# Designing a minibinder for a DUF3077 protein

The target is a DUF3077 domain-containing protein from Paracidovorax.

Target sequence: MSNDQSRRAMSDAEKVEAVEALSKQLLSCALQATNAGVALDALVTAYINCASHLGLLDQVPVAAAAMSEASIHILNVQRQLGQGRMGTAIH

Starting binder sequence: SKKSPSELVDEIKEVVRKSDPSPLSKAILEFLEENREEIIKIFSEAEGKSEEETFKELLNLIVEYAKKKGASLLKIIFFFMLLKYIIIQILKNN

Computed backbone of the complex, before any changes:
């Protein structure tokens, strides 16, 4: 039976799941690059090109701000977890 | 040794509280407090499920919470990504 949900507008949960699934595929592709800077720059370039193709460039600054906040938070969490747990491993 | 679901929620809150304050960290702390019982239930049932099923249940709870707060889809994704990262790192260190 075809999924009646896919013929209608996707729910927010379905959209997040679709993003997660697609992002795993993009990650696998990007990690084929042996240079980490190339992998990251390719993903950023693809995002902007995709937004341009879809006529959604006005969303890019908003997304960049959200990414900046999230990445800063991840870095802070890594510092907290590394200081609290890896400190004993360094002895 | 092994953490109870309640202890896991408390450890997640401690990690987030110790990070620099941000709107995202505040939102995560409010989410963990307002949905504590539901999150504990998800974690308590995790041994009978795959990691993917457990995180899907958590994602559904995040989506419901974030919709009530008017969050954009991208913010929901980053919220989930950060929370998932914290949980995985805590469990790796146990």
């Amino acid at each position: 039976m075809s999924n009646d949900q896919s013929r209608r507008a996707m729910s927010d949960a379905e959209k997040v799941e679709a993003v997660e699934a697609l992002s795993k595929q993009l990650l696998s592709c990007a990690l084929q690059a042996t240079n980490a800077g190339v992998a990251l720059d390719a993903l950023v370039t693809a995002y902007i090109n995709c937004a341009s193709h879809l006529g959604l460039l006005d969303q890019v600054p908003v997304a960049a701000a959200a990414m900046s906040e999230a990445s800063i938070h991840i870095l802070n969490v890594q510092r907290q977890l590394g200081q609290g747990r890896m400190g004993t491993a360094i002895h | 040794s092994k953490k109870s679901p309640s202890e896991l929620v408390d450890e997640i809150k401690e990690v987030v509280r110790k990070s620099d304050p941000s709107p995202l960290s505040k939102a995560i702390l409010e989410f963990l407090e307002e949905n504590r019982e539901e999150i504990i239930k998800i974690f308590s049932e995790a041994e009978g499920k795959s990691e993917e099923e457990t995180f899907k249940e958590l994602l559904n709870l995040i989506v419901e919470y974030a919709k009530k707060k008017g969050a954009s889809l991208l913010k929901i994704i980053f919220f989930f990504m950060l929370l998932k990262y914290i949980i995985i790192q805590i469990l790796k260190n146990n």

All structures and binding outcomes described here come from computation, and none has been measured.

## The binder's fourth helix and its neighbors

In our computational screen, changing binder Ile86 to Leu is predicted to weaken binding. Ile86, in the fourth helix, rests against target Val77, whereas the leucine variant cannot be placed on the target with confidence. The two side chains are equal in size and similarly hydrophobic, so the position of the branch may matter, although there is no reliable structure to show how. The starting design remains the current lead.

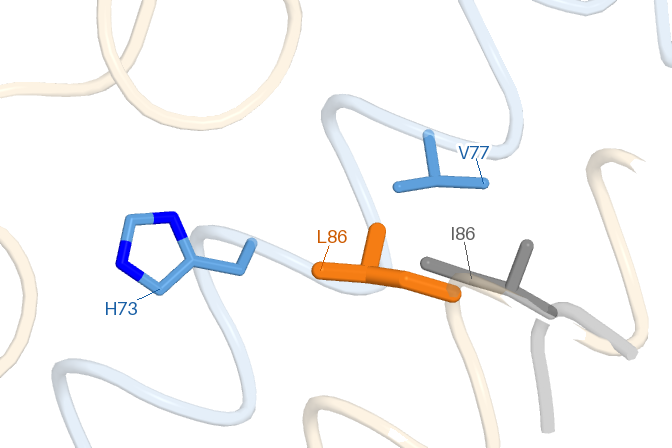
Binder Ile86 to Leu beside target His73 and Val77, with the old side chain in gray, the new one in orange and target residues in blue. In every panel, a dashed line is a polar contact in that particular model; some don't hold up in repeat predictions, and the text doesn't count them.

With Ser22 to Gly and Phe78 to Glu, predicted binding stays about level. Loop residue 22 gives up a marginal contact with target Glu69 and His73. In the fourth helix, Phe78 covers target Ala66, Met67 and Ala70, while glutamate keeps only Ala66 and brings its negative charge near Glu69. Both effects would ordinarily be unfavorable, so the contacts do not explain the tolerance. Neither substitution is kept.

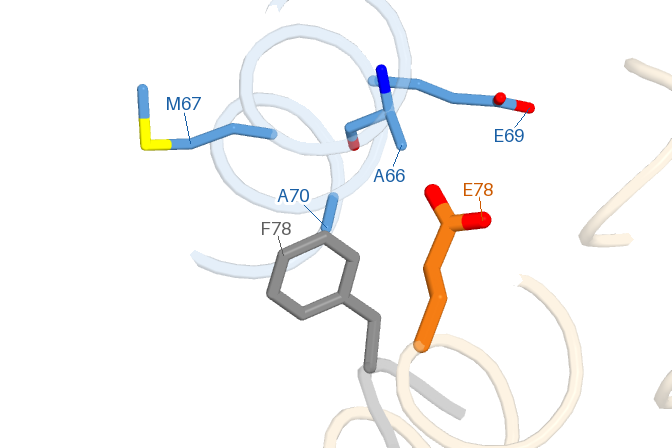
Binder Phe78 to Glu, with target Ala66, Met67, Glu69 and Ala70.

Modelled binding after Leu24 to Ile and Val63 to Ala remains comparable. In the second helix, Ile24 preserves the backbone hydrogen bond to target Glu69 and the contact with His73, but loses leucine's packing against Glu69 and Ala70. In the third, Ala63 still reaches target Ala13 but not Asp12, which binder Ile76 now touches. Some of this packing appears dispensable or replaceable, and the current lead is unchanged.

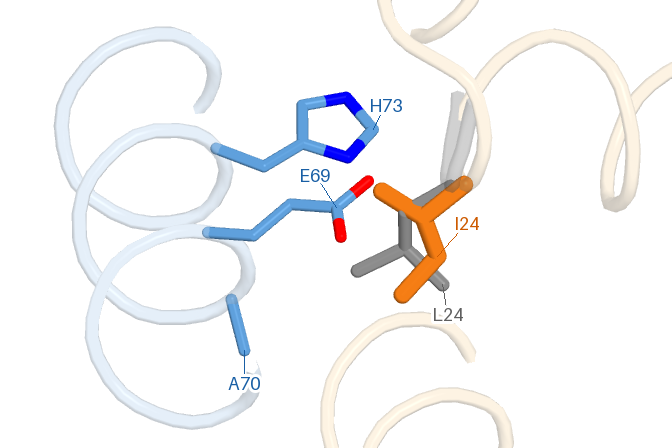
Binder Leu24 to Ile, with target Glu69, Ala70 and His73.

The design carrying Lys75 to Asn and Lys84 to Arg is predicted to outperform the current lead. Both positions lie in the fourth helix. Lys84 only grazes target Glu20, but arginine forms a salt bridge with it, a pairing suited to its broad guanidinium group. Asn75 brushes target Ala66, where lysine had no stable partner, and binder Ser22 gains a hydrogen bond to target Glu69. The salt bridge is a plausible contributor, but the substitutions cannot be credited separately. Both are carried forward.

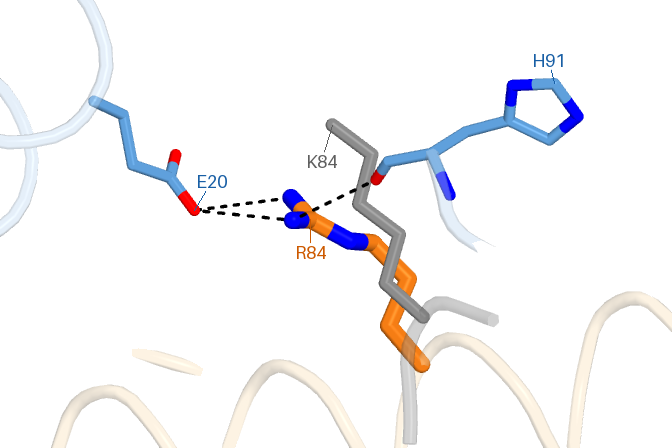
Binder Lys84 to Arg, with target Glu20 and His91.

## Around the target's His73 to Leu81 stretch

The screen predicts that Ser25 to Tyr weakens binding. Serine, in the binder's second helix, scarcely reaches target His73, whereas tyrosine lies against it and hydrogen-bonds to its backbone. Nearby, however, target Glu69 loses both its hydrogen bond from binder Ser22 and its packing with binder Leu24. The large ring seems to gain its contacts at its neighbors' expense, and Ser25 stays.

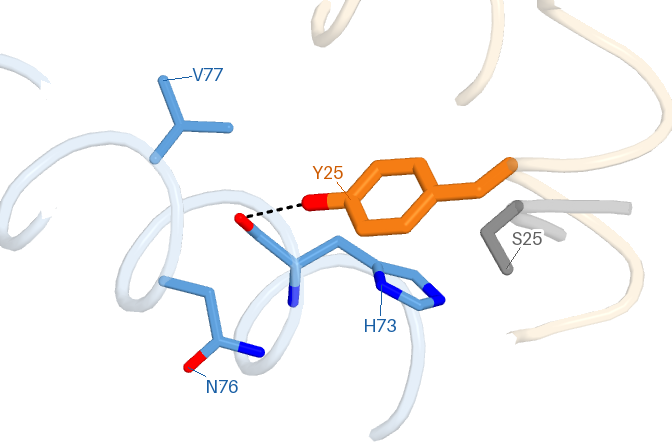
Binder Ser25 to Tyr, with target His73, Asn76 and Val77.

On changing Asp20 to Pro, computed binding goes up. This loop position has little direct contact: aspartate skims target His73, and proline skims His73 and Asn76. The gains appear elsewhere, with binder Val15 meeting target Leu81 and binder Ile76 meeting target Asp12. Proline restricts the backbone and removes a charge, either of which could help the binder settle against the target. This design becomes the current lead.

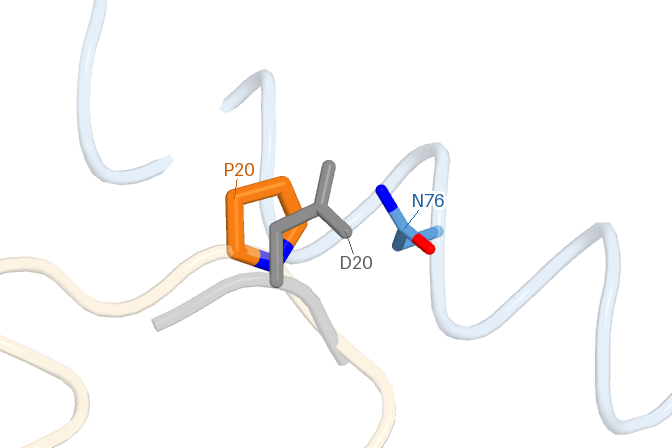
Binder Asp20 to Pro, with target Asn76.

Predicted binding after Met81 to Ile and Gln89 to Tyr deteriorates sharply. Within the fourth helix, Met81 has no lasting target contact, and isoleucine only just reaches target Ile74. Residue 89 lies against target Leu81 as either glutamine or tyrosine. These small differences do not account for so large a loss, and either substitution could be responsible. Both are discarded.

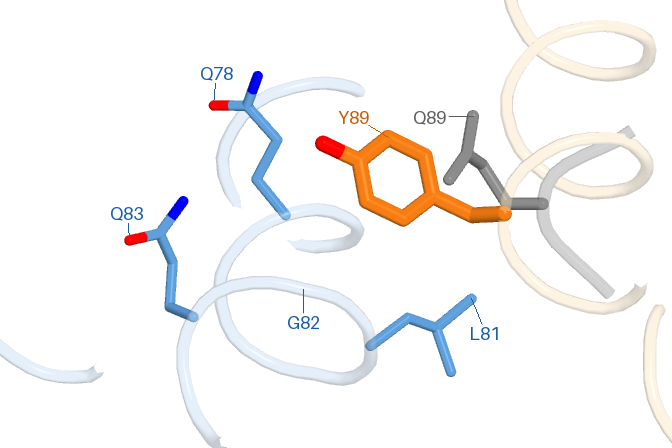
Binder Gln89 to Tyr, with target Gln78, Leu81, Gly82 and Gln83.

Combining Pro20 to Asp with Ala66 to Leu in the binder gives a design expected to fall far below the current lead. Residue 20 keeps its glancing contact with target His73 and Asn76, and residue 66, in the third helix, engages the target in neither form. Binder Ile76 loses target Asp12. Undoing the favorable proline probably explains part of the decline, and the larger leucine might also disturb the binder's own packing. The pair is dropped.

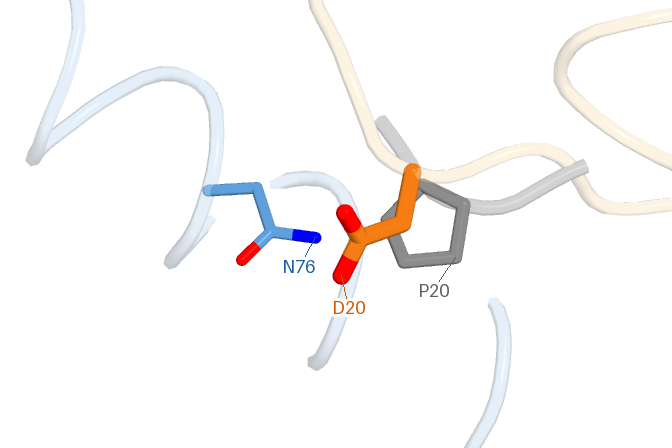
Binder Pro20 to Asp, with target Asn76.

## The binder's third and fourth helices

In the screen, Asn75 to Glu is predicted to leave binding essentially unchanged. Asparagine's faint contact with target Ala66 disappears, and glutamate finds no regular partner. That contact therefore seems to contribute little, and the position tolerates a negative charge. The current lead keeps Asn75.

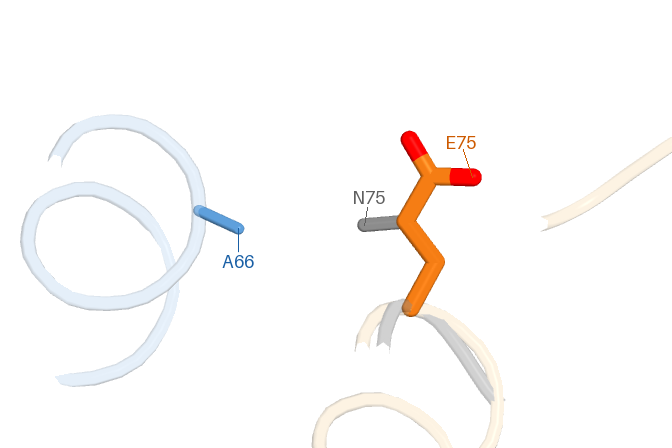
Binder Asn75 to Glu, with target Ala66.

With Lys3 to Leu and Ile77 to Val, modelled binding rises. Residue 3, in the loop at the binder's N terminus, makes no persistent target contact in either form. Val77 retains isoleucine's contacts with target Val16 and Val19 despite being a carbon smaller. Around it, binder Leu73 gains target Val16, binder Ile76 shifts from Asp12 to Val16, and binder Phe80 meets target Glu20. A smaller side chain may let the fourth helix sit closer to this hydrophobic patch, though an effect of Leu3 cannot be excluded. Both substitutions enter the current lead.

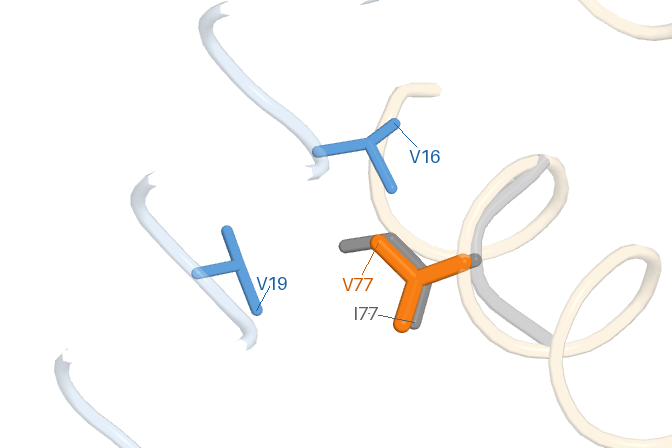
Binder Ile77 to Val, with target Val16 and Val19.

Binding after Val63 to Ile is computed to deteriorate. Either side chain reaches from the third helix to target Asp12 and Ala13, so the added carbon brings no new partner, while binder Ile76 loses its contact with target Val16. Since alanine was tolerated here in an earlier pair, the site may accept a smaller residue more readily than a larger one. Val63 is retained.

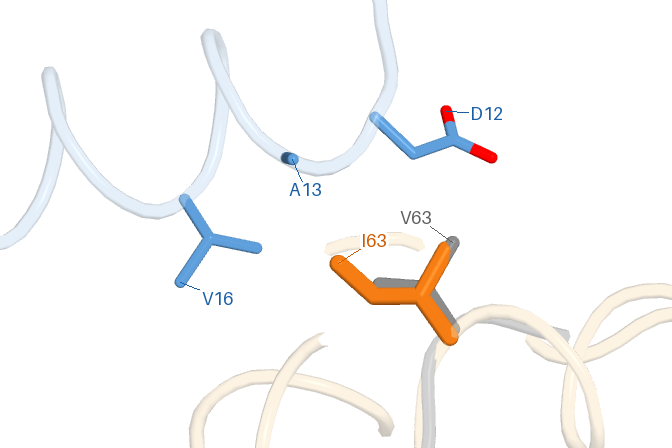
Binder Val63 to Ile, with target Asp12, Ala13 and Val16.

Set against the current lead, Ile76 to Ala with Ile86 to Leu is predicted to underperform by a wide margin. The isoleucines contact target Val16 and Val77, respectively, from well-separated points on the fourth helix. Without them, no dependable arrangement of the complex emerges. Leu86 was already unfavorable alone, so the cost of shortening residue 76 remains unknown. Both isoleucines stay.

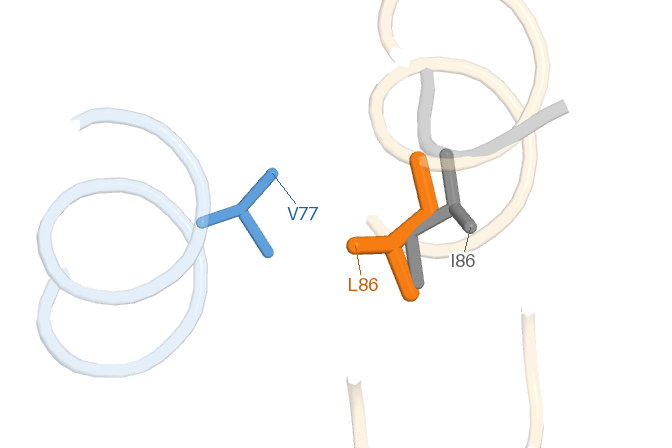
Binder Ile86 to Leu, with target Val77.

Our screen predicts weaker binding for Tyr85 to Ala. The tyrosine extends from the fourth helix across target Ile74, Val77 and Gln78, and also hydrogen-bonds to Gln78. Alanine maintains none of these interactions. This single substitution supports the value of a large ring with a polar tip, though it does not separate the packing from the hydrogen bond. Tyr85 is kept.

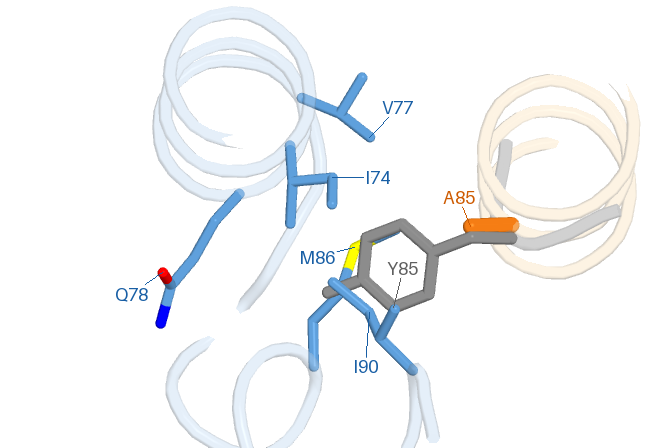
Binder Tyr85 to Ala, with target residues including Ile74, Val77 and Gln78.

For Asn60 to Asp, expected binding holds steady. Both side chains, similar in shape, make only light contact from the third helix to target Ala13. Binder Lys56 gains packing against target Glu17, with no evident net benefit. Position 60 appears peripheral enough to accept the charge, and the current lead stands.

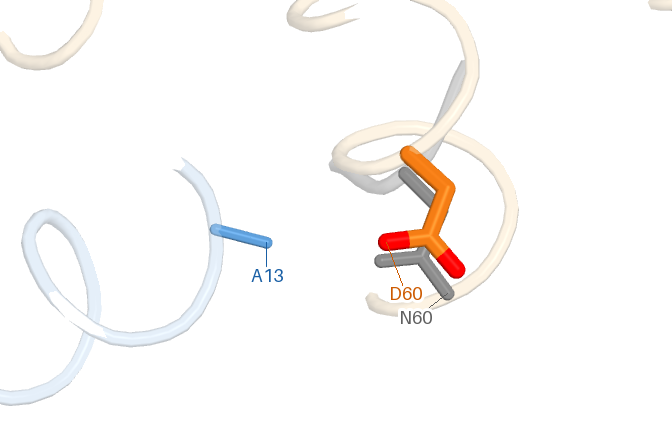
Binder Asn60 to Asp, with target Ala13.

## The target surfaces around Ile74 and Glu20

Computed binding after Phe78 to His and Tyr85 to Val deteriorates greatly. His78 still covers target Ala66 and Ala70 but loses Met67. Val85 retains only a trace of contact with target Val77 and cannot hydrogen-bond to Gln78 through its side chain. A new contact between binder Met81 and target Ile74 does not compensate. The earlier alanine result suggests that losing tyrosine contributes, while histidine's share is uncertain, particularly as glutamate was tolerated at position 78. Neither change is adopted.

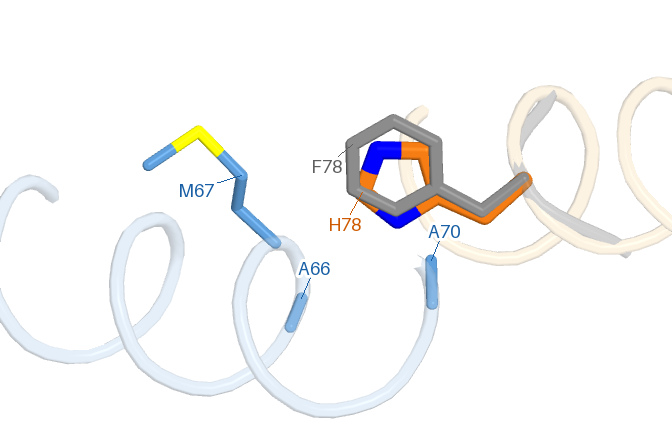
Binder Phe78 to His, with target Ala66, Met67 and Ala70.

The design with Ser19 to Val and Leu82 to Ala is predicted to trail far behind the current lead. In the loop, Val19 adds target Val77 to serine's contact with Asn76. In the fourth helix, Ala82 hardly reaches target His73 and Ile74, against which leucine fits. Binder Pro20, Pro23 and Met81 gain packing, but hydrogen bonds disappear between binder Val15 and target Gln80, binder Ser22 and target His73, and binder Asn93 and the backbone of target Leu81. The added packing apparently cannot replace the leucine and these bonds, though neither substitution is tested alone. Both are set aside.

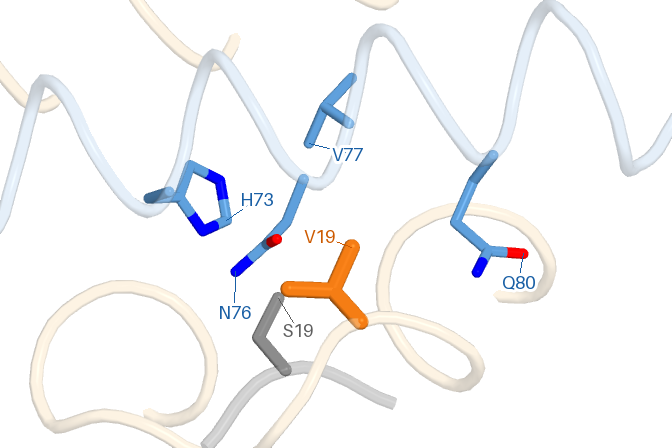
Binder Ser19 to Val, with target His73, Asn76, Val77 and Gln80.

In the screen, Leu24 to Asn with Tyr85 to Asp is predicted to weaken binding severely. Asn24 still touches target Glu69, but loses the backbone hydrogen bond to it and the packing against Ala70 and His73. Asp85 holds none of tyrosine's contacts. Binder Pro20 and Leu82 gain some packing, while Ser22 no longer rests on target Glu69 and binder Asn93 loses its hydrogen bond. Short polar side chains seem poor replacements for these larger, more hydrophobic ones, although their separate costs are unresolved. The current lead is retained.

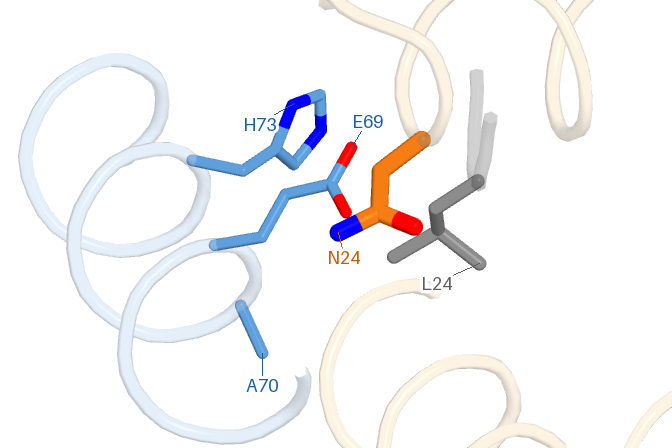
Binder Leu24 to Asn, with target Glu69, Ala70 and His73.

With Asn75 to Lys and Arg84 to Lys, predicted binding goes down. Restoring these starting residues removes the slight contact between binder position 75 and target Ala66, yet Lys84 now keeps the salt bridge to target Glu20. The mere presence of that bridge therefore cannot explain the difference. Arginine may form it with better geometry, or lysine may be unfavorable at position 75, where asparagine and glutamate fare alike. Asn75 and Arg84 remain.

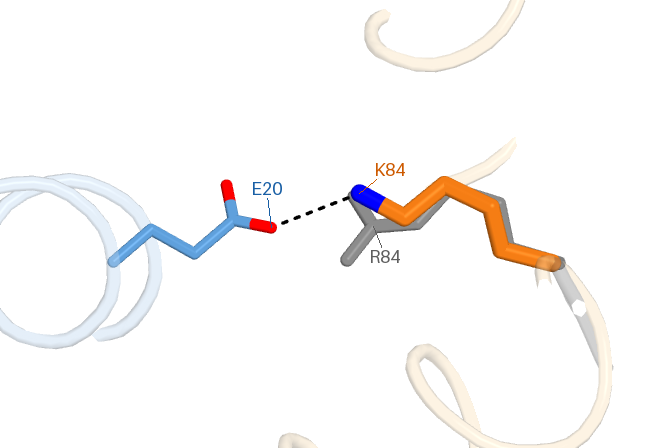
Binder Arg84 to Lys, with target Glu20.

## The interface as a whole

The best design combines Lys3 to Leu, Asp20 to Pro, Lys75 to Asn, Ile77 to Val and Lys84 to Arg. It is predicted to bind far better than the starting design, and its interface is modelled with confidence.

Final binder sequence: SKLSPSELVDEIKEVVRKSPPSPLSKAILEFLEENREEIIKIFSEAEGKSEEETFKELLNLIVEYAKKKGASLLNIVFFFMLLRYIIIQILKNN

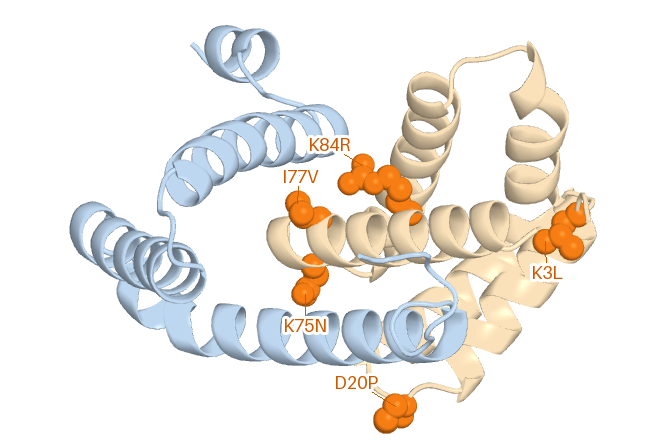
The final complex, with the target in pale blue, the binder in pale orange and the side chains that differ from the start as orange spheres.

The predictions favor a binder whose fourth helix presents closely fitted, largely hydrophobic side chains to two helical stretches of the target. Binder Leu73, Ile76 and a compact Val77 gather around target Val16, with binder Arg84 pairing with target Glu20 nearby. Binder Leu82, Tyr85 and Ile86 cover the surface from target His73 to Gln78. Single substitutions support the large aromatic at position 85 and isoleucine at 86, whereas the evidence for binder Val77, Leu82 and Arg84 comes only from paired changes.

Outside that helix, the predictions favor proline at binder position 20, a hydrophobic residue at 24 with its backbone hydrogen bond to target Glu69 intact, and small side chains at 25 and 63. Binder positions 60 and 75 tolerate a negative charge. The changes they argue against are added bulk at 25 or 63, leucine at 86, short side chains at 85 and probably 82, and new packing that comes at the cost of existing hydrogen bonds.